The chemical problem at this site is one of mixed character. Where a helix lies alongside β-strands, the surface offers greasy side chains interspersed with polar groups, and a binder has to cover the former without robbing the latter of their hydrogen bonds. The target is profilin, a small actin-binding protein, here from a fungus of the Lichtheimiaceae. Every structure below is a prediction, and every verdict on binding is computed from those structures, with nothing measured.

The target sequence is: MSWQQYVDENLIGTGNVSQAGIFGLKDGSPWATSPSFEVKSSDIKKIIAGFHDQGISLHMSGIHVAGVMYSVIKADNLSIYGKKGTSGVCIAKTEQCLVIGVYKEGIEIGNCAKTVEQMADFLRQKNY

The starting binder, 63 residues forming two helices joined by a loop, is: SALEEEIEKVENILRKIEILLKKKRKMKAAGEDEAEVSIIIAWLERAQRDFKRKLAELLARAQ

Predicted structure:
Amino acid sequence: MSWQQYVDENLIGTGNVSQAGIFGLKDGSPWATSPSFEVKSSDIKKIIAGFHDQGISLHMSGIHVAGVMYSVIKADNLSIYGKKGTSGVCIAKTEQCLVIGVYKEGIEIGNCAKTVEQMADFLRQKNY
Amino acid sequence: SALEEEIEKVENILRKIEILLKKKRKMKAAGEDEAEVSIIIAWLERAQRDFKRKLAELLARAQ
Repeated sequence: MSWQQYVDENLIGTGNVSQAGIFGLKDGSPWATSPSFEVKSSDIKKIIAGFHDQGISLHMSGIHVAGVMYSVIKADNLSIYGKKGTSGVCIAKTEQCLVIGVYKEGIEIGNCAKTVEQMADFLRQKNY
Repeated sequence: SALEEEIEKVENILRKIEILLKKKRKMKAAGEDEAEVSIIIAWLERAQRDFKRKLAELLARAQ
């Protein structure tokens, strides 16, 4: 199964995630993204750096993903969650990548978070 | 020195956490977005405990 199939089937196809992508930790490059979900490598690198202080730097600056600025509401060394109105972003870190899911109005943050975290757990089990 | 630089970095993070906690506790007391603000406070308090422990470890190495 390709990286694009993971995004299309296991993230988007669940109905719990509106936009999604998987990005490499080394350089922030996209391994796969859903249609029109374009996230700059510079923004990915800032998110990666934010795990070093459990999201504190991102709380000060905001989380910039695909042209949208989210406010951090929860973070630890493995996950960062952000919100903007009825939309939000769930970010999980593995050994080699970030799994990012965006939810919009009509999708519960809990369902988006579960879907993103389950993908990250699957990838960790595959040593990614 | 590298140790002094790391201590200063952790102290800066703790100072930022203190400012954010003061702001969020004020918002909670005013009843603003109480559930969301409570989640943020819990996150900030956990981060504060972690970085205070880190600082104590660094200061012990400086002796």

Each design carries one mutation in the binder and is compared with the parent, meaning the best design up to that point. The starting binder is the first parent, and the modelling cannot place it on profilin with any confidence.

The R46W variant is predicted to bind the target less well than the parent. The mutation trades a flexible, charged side chain on the binder's second helix for a large aromatic one. Neither version has a dependable placement on the target, so there are no contacts to explain the loss, and R46 stays.

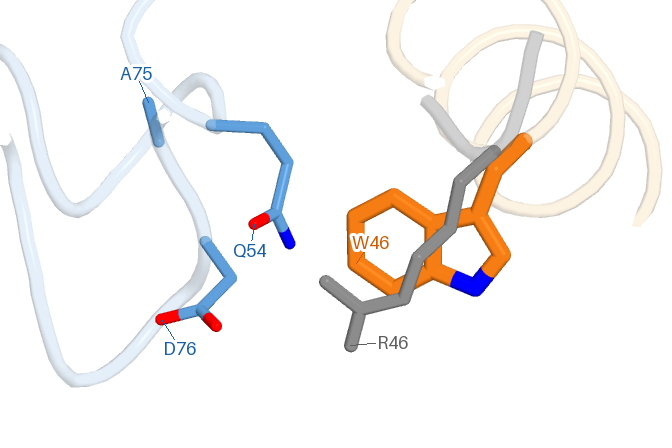
R46W near target Q54, A75 and D76, with the old side chain in gray, the new one in orange and the target's residues in blue. In every panel, a dashed line is a polar contact in that particular model; only those that persist from model to model count as bonds in the text.

L44Y appears, in the model, to impair binding. Tyrosine puts a flat ring and a hydroxyl where the second helix had a compact aliphatic group. The docking remains uncertain, so I can't say whether bulk or polarity is the trouble. The parent keeps its leucine.

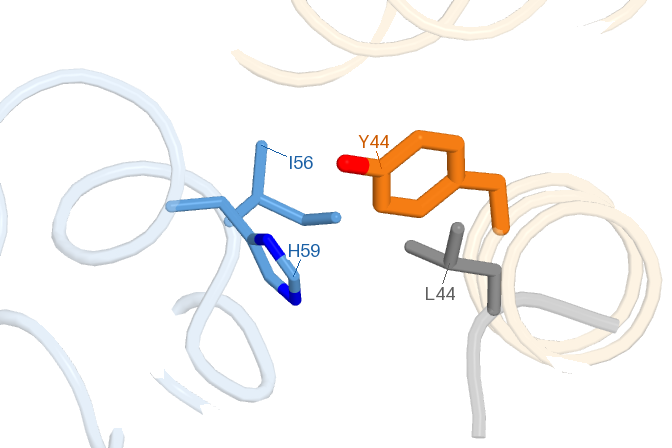
L44Y with target I56 and H59.

With I40L in place, the binder's hold on the target is expected to loosen. This second-helix mutation preserves size and hydrophobicity and only moves the branch point of the side chain. With no reliable arrangement before or after, I can't tie the loss to a contact, and the mutation is dropped.

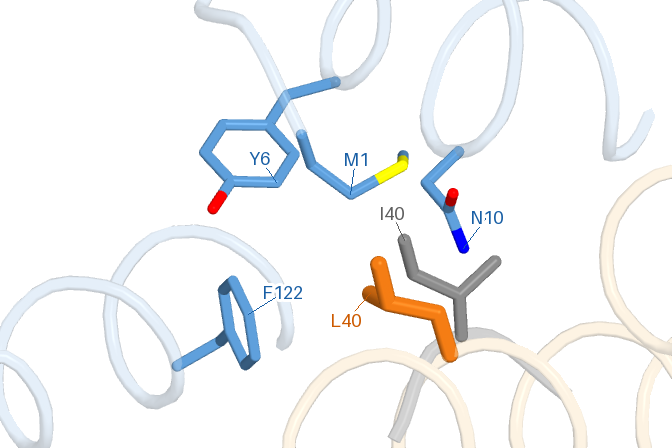
I40L, with the old binder superposed on the new pose and target M1, Y6, N10 and F122 drawn.

I17L makes the same swap on the first helix, and what follows is a predicted weakening. Leucine generally suits a helix better than isoleucine does, but that brings no benefit here. The binder still has no settled position from which to read a cause, and I17 is retained.

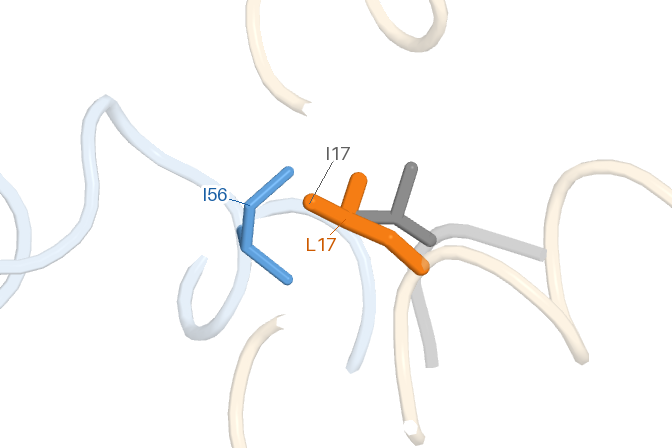
I17L beside target I56.

The modelled interaction of the I40F variant loses strength against the parent. Phenylalanine offers more hydrophobic surface, yet the complex is still ill defined. Since leucine also fares worse here, greasiness alone seems insufficient at position 40, and isoleucine stays.

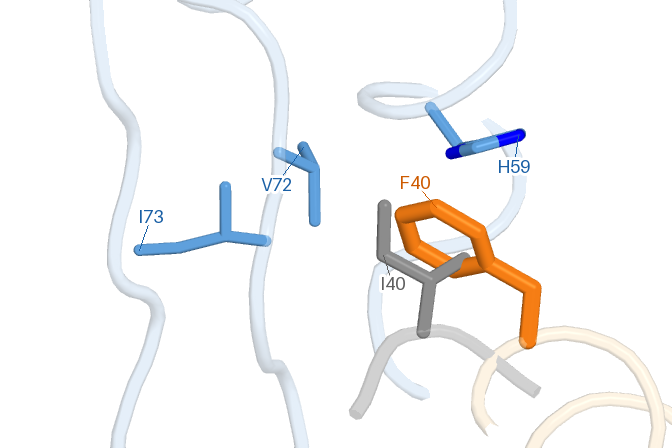
I40F with target H59, V72 and I73.

My read on L44W is a loss in predicted affinity. As with tyrosine, an aromatic ring at this position fails to give the binder a definite seat. The two results suggest that 44 prefers something smaller, though no trustworthy contact backs that up. The starting binder remains the parent.

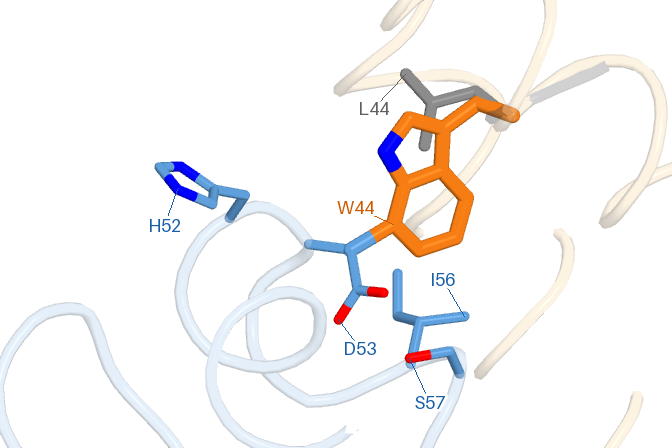
L44W, with the old binder superposed on the new pose and target H52, D53, I56 and S57 drawn.

The I19M variant is predicted to bind the target better. We now have a pose worth interpreting, in which M19, on the binder's first helix, just grazes target M60. Methionine is longer and more flexible than isoleucine, which may let it reach that nonpolar neighbour, but so slight a touch hardly explains the gain by itself. This design becomes the parent.

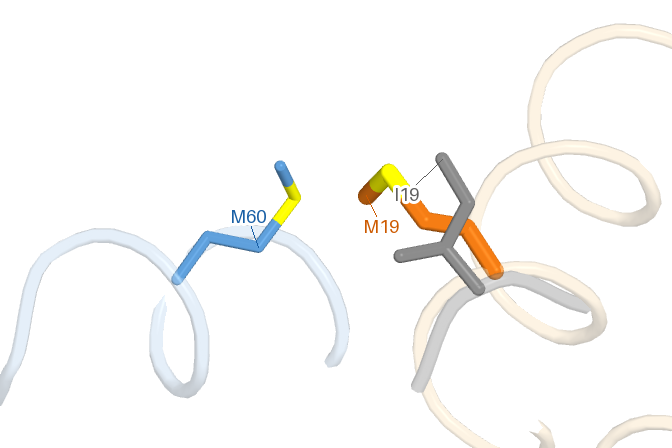
I19M next to target M60.

W43S appears to improve computed binding by a wide margin. In the parent, this second-helix tryptophan looks like an anchor. It lies against target G55, I56, H59, V72, I73, K74 and A75, and hydrogen bonds to the backbone of target Q54 and A75. Serine gives up nearly all of that, keeping the bond to the A75 backbone.

The likely explanation lies elsewhere in the interface. Binder K16 now rests on target I56, and binder L44 meets target H59, while binder I40 loses its contact with that histidine. My inference is that the indole props the two proteins apart, and that a small side chain lets both helices settle onto the target. A residue can touch a great deal and still be in the way. S43 joins M19 in the new parent.

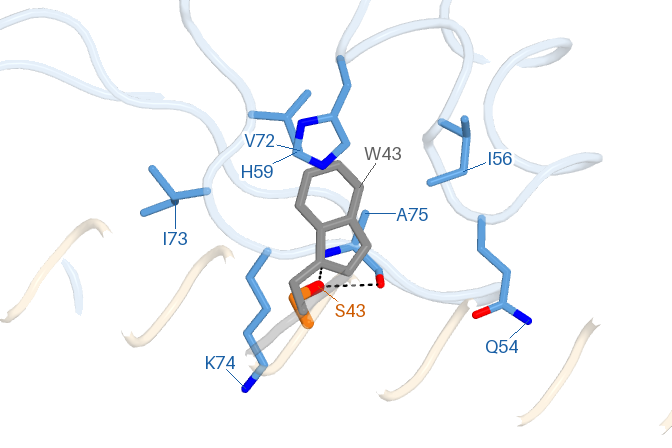
W43S among target Q54, I56, H59, V72, I73, K74 and A75.

Once I17R is introduced, the binder's predicted grip loosens drastically. In the parent, binder I17 sits against target I56, one aliphatic side chain on another, and with arginine the model no longer finds a credible pose. A long, charged side chain is probably hard to accommodate against that nonpolar surface. The earlier loss with leucine, though in a different background, hints that isoleucine's shape matters too. I17 stays.

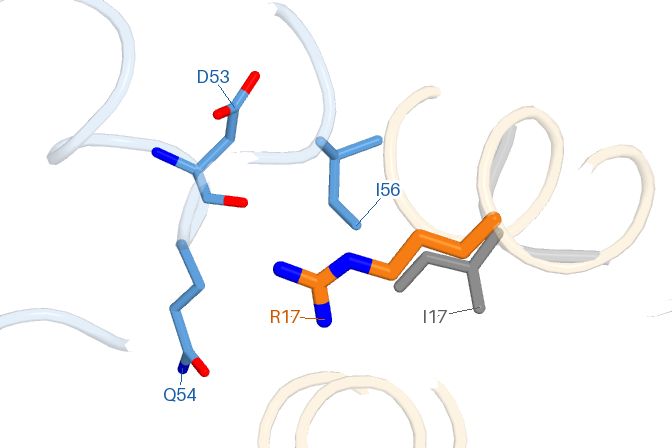
I17R, with the variant superposed on the earlier design's pose and target D53, Q54 and I56 drawn.

The binder is next changed by A47N, and the computed result is stronger binding. The alanine, one turn along the second helix from S43, only brushes target Q54 and I56. Asparagine reaches far enough to lie against I56, and it hydrogen bonds both to Q54 and to the backbone of target A75. Binder D50 loses its own hydrogen bond to Q54 in the process, but the trade seems worthwhile. A short amide that can both donate and accept is well suited to bridging polar groups beside a hydrophobic patch. N47 is carried into the new parent.

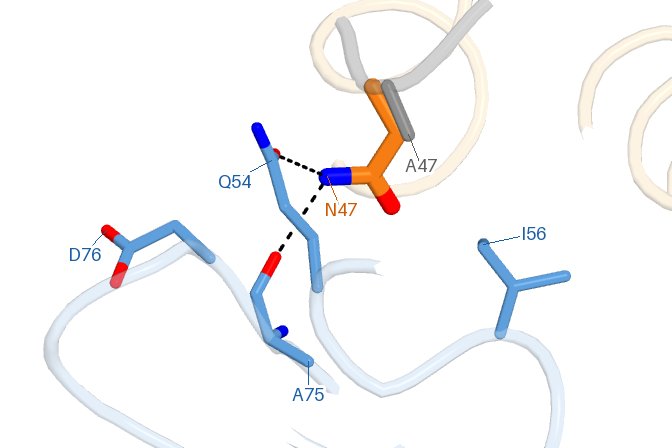
A47N with target Q54, I56, A75 and D76.

The K52Q variant keeps roughly the parent's predicted strength of interaction. Neither lysine nor glutamine at this second-helix position makes a lasting contact with profilin, so removing the charge presumably leaves the interface undisturbed. With nothing gained, the parent stands.

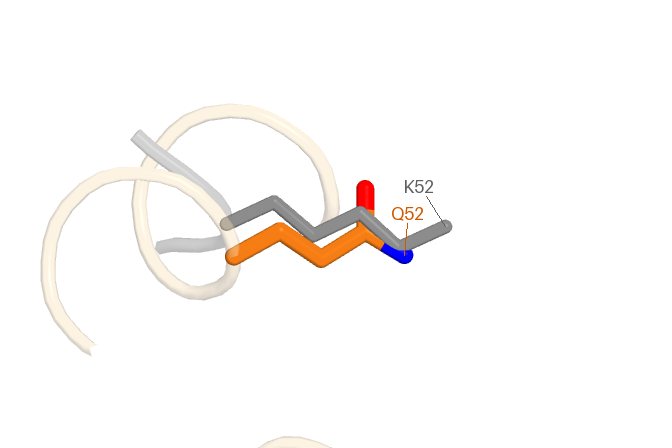
K52Q, with no target residue close enough to draw.

For E57R, I read no real difference in modelled affinity. This is a full charge reversal toward the far end of the second helix, but neither side chain engages the target. Any longer-range electrostatic effect is evidently too small to register, and the mutation is not kept.

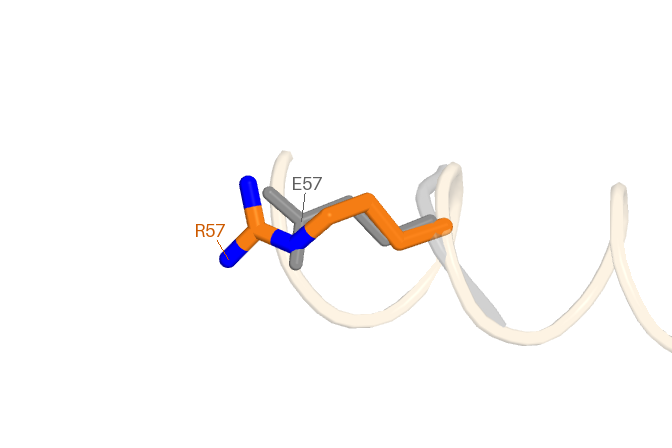
E57R, shown without target residues because none lies nearby.

The N12S variant is expected to bind about as well as the parent. One small polar residue replaces another on the first helix, and neither holds on to anything in profilin. Its neighbour in the binder, I13, does reach the target, a reminder that a single step along a helix turns a side chain by about a hundred degrees. N12 remains.

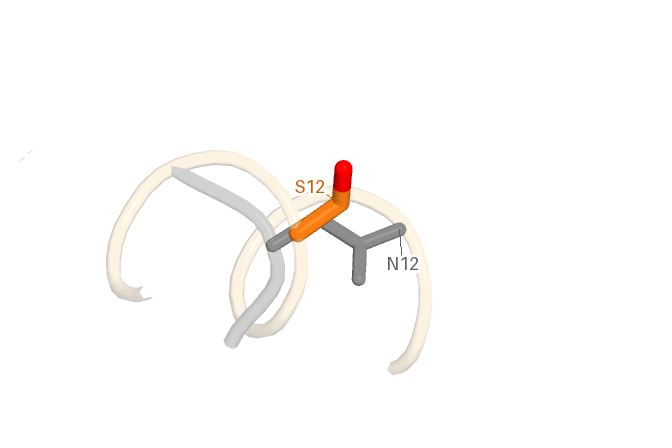
N12S, with no target residue within drawing range.

E18D appears to have little effect on predicted binding. The side chain keeps its charge and loses a methylene. Although position 18 lies between binder I17 and M19, both of which touch the target, neither acid makes a persistent contact, which probably accounts for the indifference. The parent is unchanged.

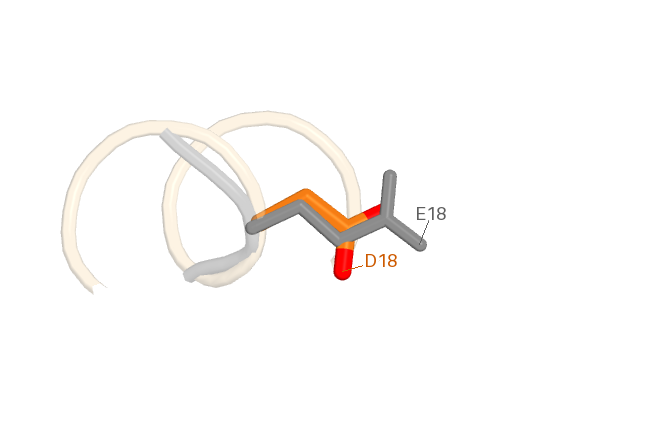
E18D, which has no target residue near enough to show.

With S43G, the modelled hold on the target loosens sharply. In the parent, the serine nestles against target K74 and hydrogen bonds to the backbone of A75, whereas glycine maintains no contact at all. Glycine also tends to destabilise a helix, which may add to the cost. Taking tryptophan, serine and glycine together, I infer that this position needs to be small while still having a side chain to meet the target's strand. S43 is retained.

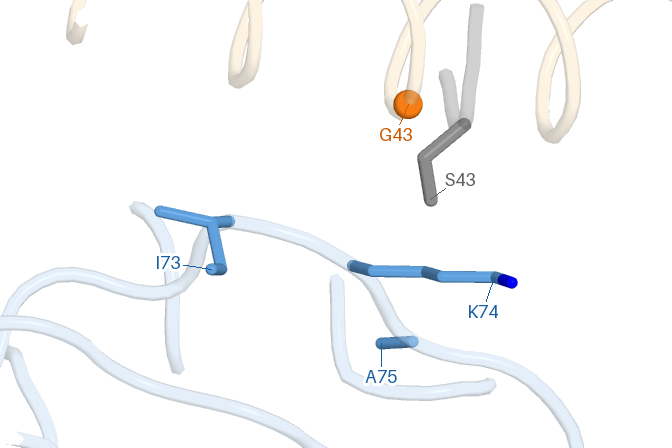
S43G beside target I73, K74 and A75.

E32I changes the loop between the binder's helices, with no net effect on computed binding. Neither the glutamate nor the isoleucine finds a steady partner on profilin. Added hydrophobic surface presumably earns nothing when there is nothing to bury it against, so the parent keeps E32.

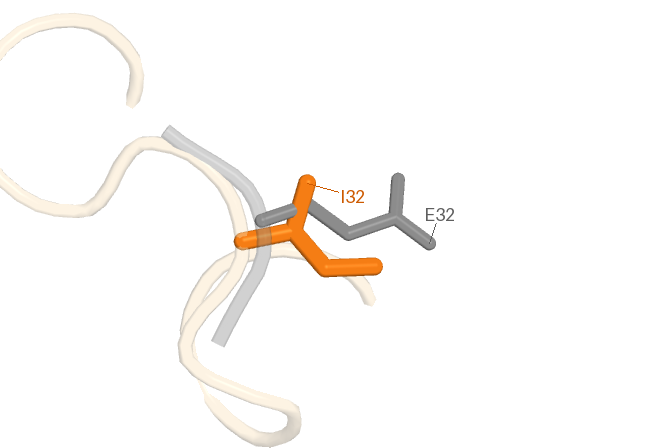
E32I, with no target residue in the immediate vicinity to draw.

The predicted interaction of the I40W variant is far weaker than the parent's. Binder I40 leans on target I73, and with tryptophan there the binder no longer docks convincingly. The indole is probably too big for the space against the strand. Bulk cannot be the whole story, because leucine, like phenylalanine, lost ground in the starting background. The simplest reading is that isoleucine's compact, β-branched shape is what fits, and it stays.

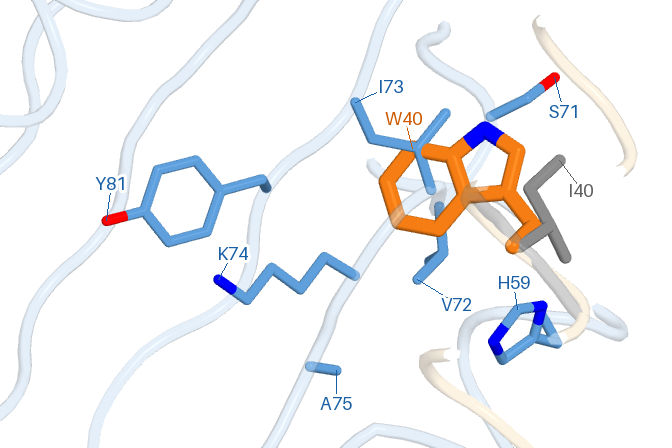
I40W, with the variant superposed on the earlier design's pose and target H59, S71, V72, I73, K74, A75 and Y81 drawn.

The best design overall carries I19M, W43S and A47N. It is predicted to bind far better than the starting binder, and its interface is modelled with confidence.

Its sequence is: SALEEEIEKVENILRKIEMLLKKKRKMKAAGEDEAEVSIIIASLERNQRDFKRKLAELLARAQ

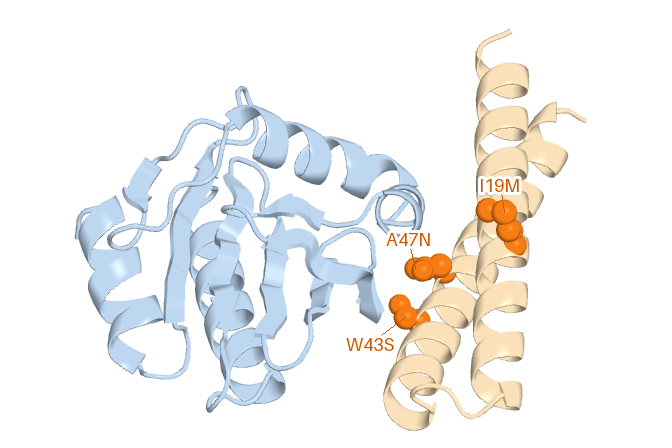
The whole final complex, with the target in pale blue, the binder in pale orange and the side chains that differ from the start as orange spheres.

What the predictions favor on this profilin is a closely seated pair of helices with mostly aliphatic contacts and well-placed polar groups. The binder's first helix covers the target's helix, with I13 on target D53, K16 and I17 on target I56, M19 on target M60, and L20 on target H59 and M60. Isoleucine is preferred at 17, and flexible methionine over isoleucine at 19.

The second helix spans the target's helix and strands. It does best with isoleucine at 40 against target I73, and leucine at 44 against target H59. Position 43 calls for a small side chain such as serine that can hydrogen bond to the target's A75 backbone, and 47 for an amide that links that backbone to target Q54. At the ends of this patch, binder E36 touches target I73 and forms a salt bridge with target K83, while binder F51 lies on target D53 and Q54. Like positions 13, 16 and 20, these two are never varied, so their value is inferred from the structure alone.

The predictions argue against the aromatic replacements tried at 40, 44 and 46, against leucine at 17 or 40, against arginine at 17, and against either tryptophan or glycine at 43. The changes at 12, 18, 32, 52 and 57, away from the interface, make little difference. Expected affinity here seems to depend on side chains small enough to let the helices come close, yet equipped to pack or hydrogen bond once they arrive.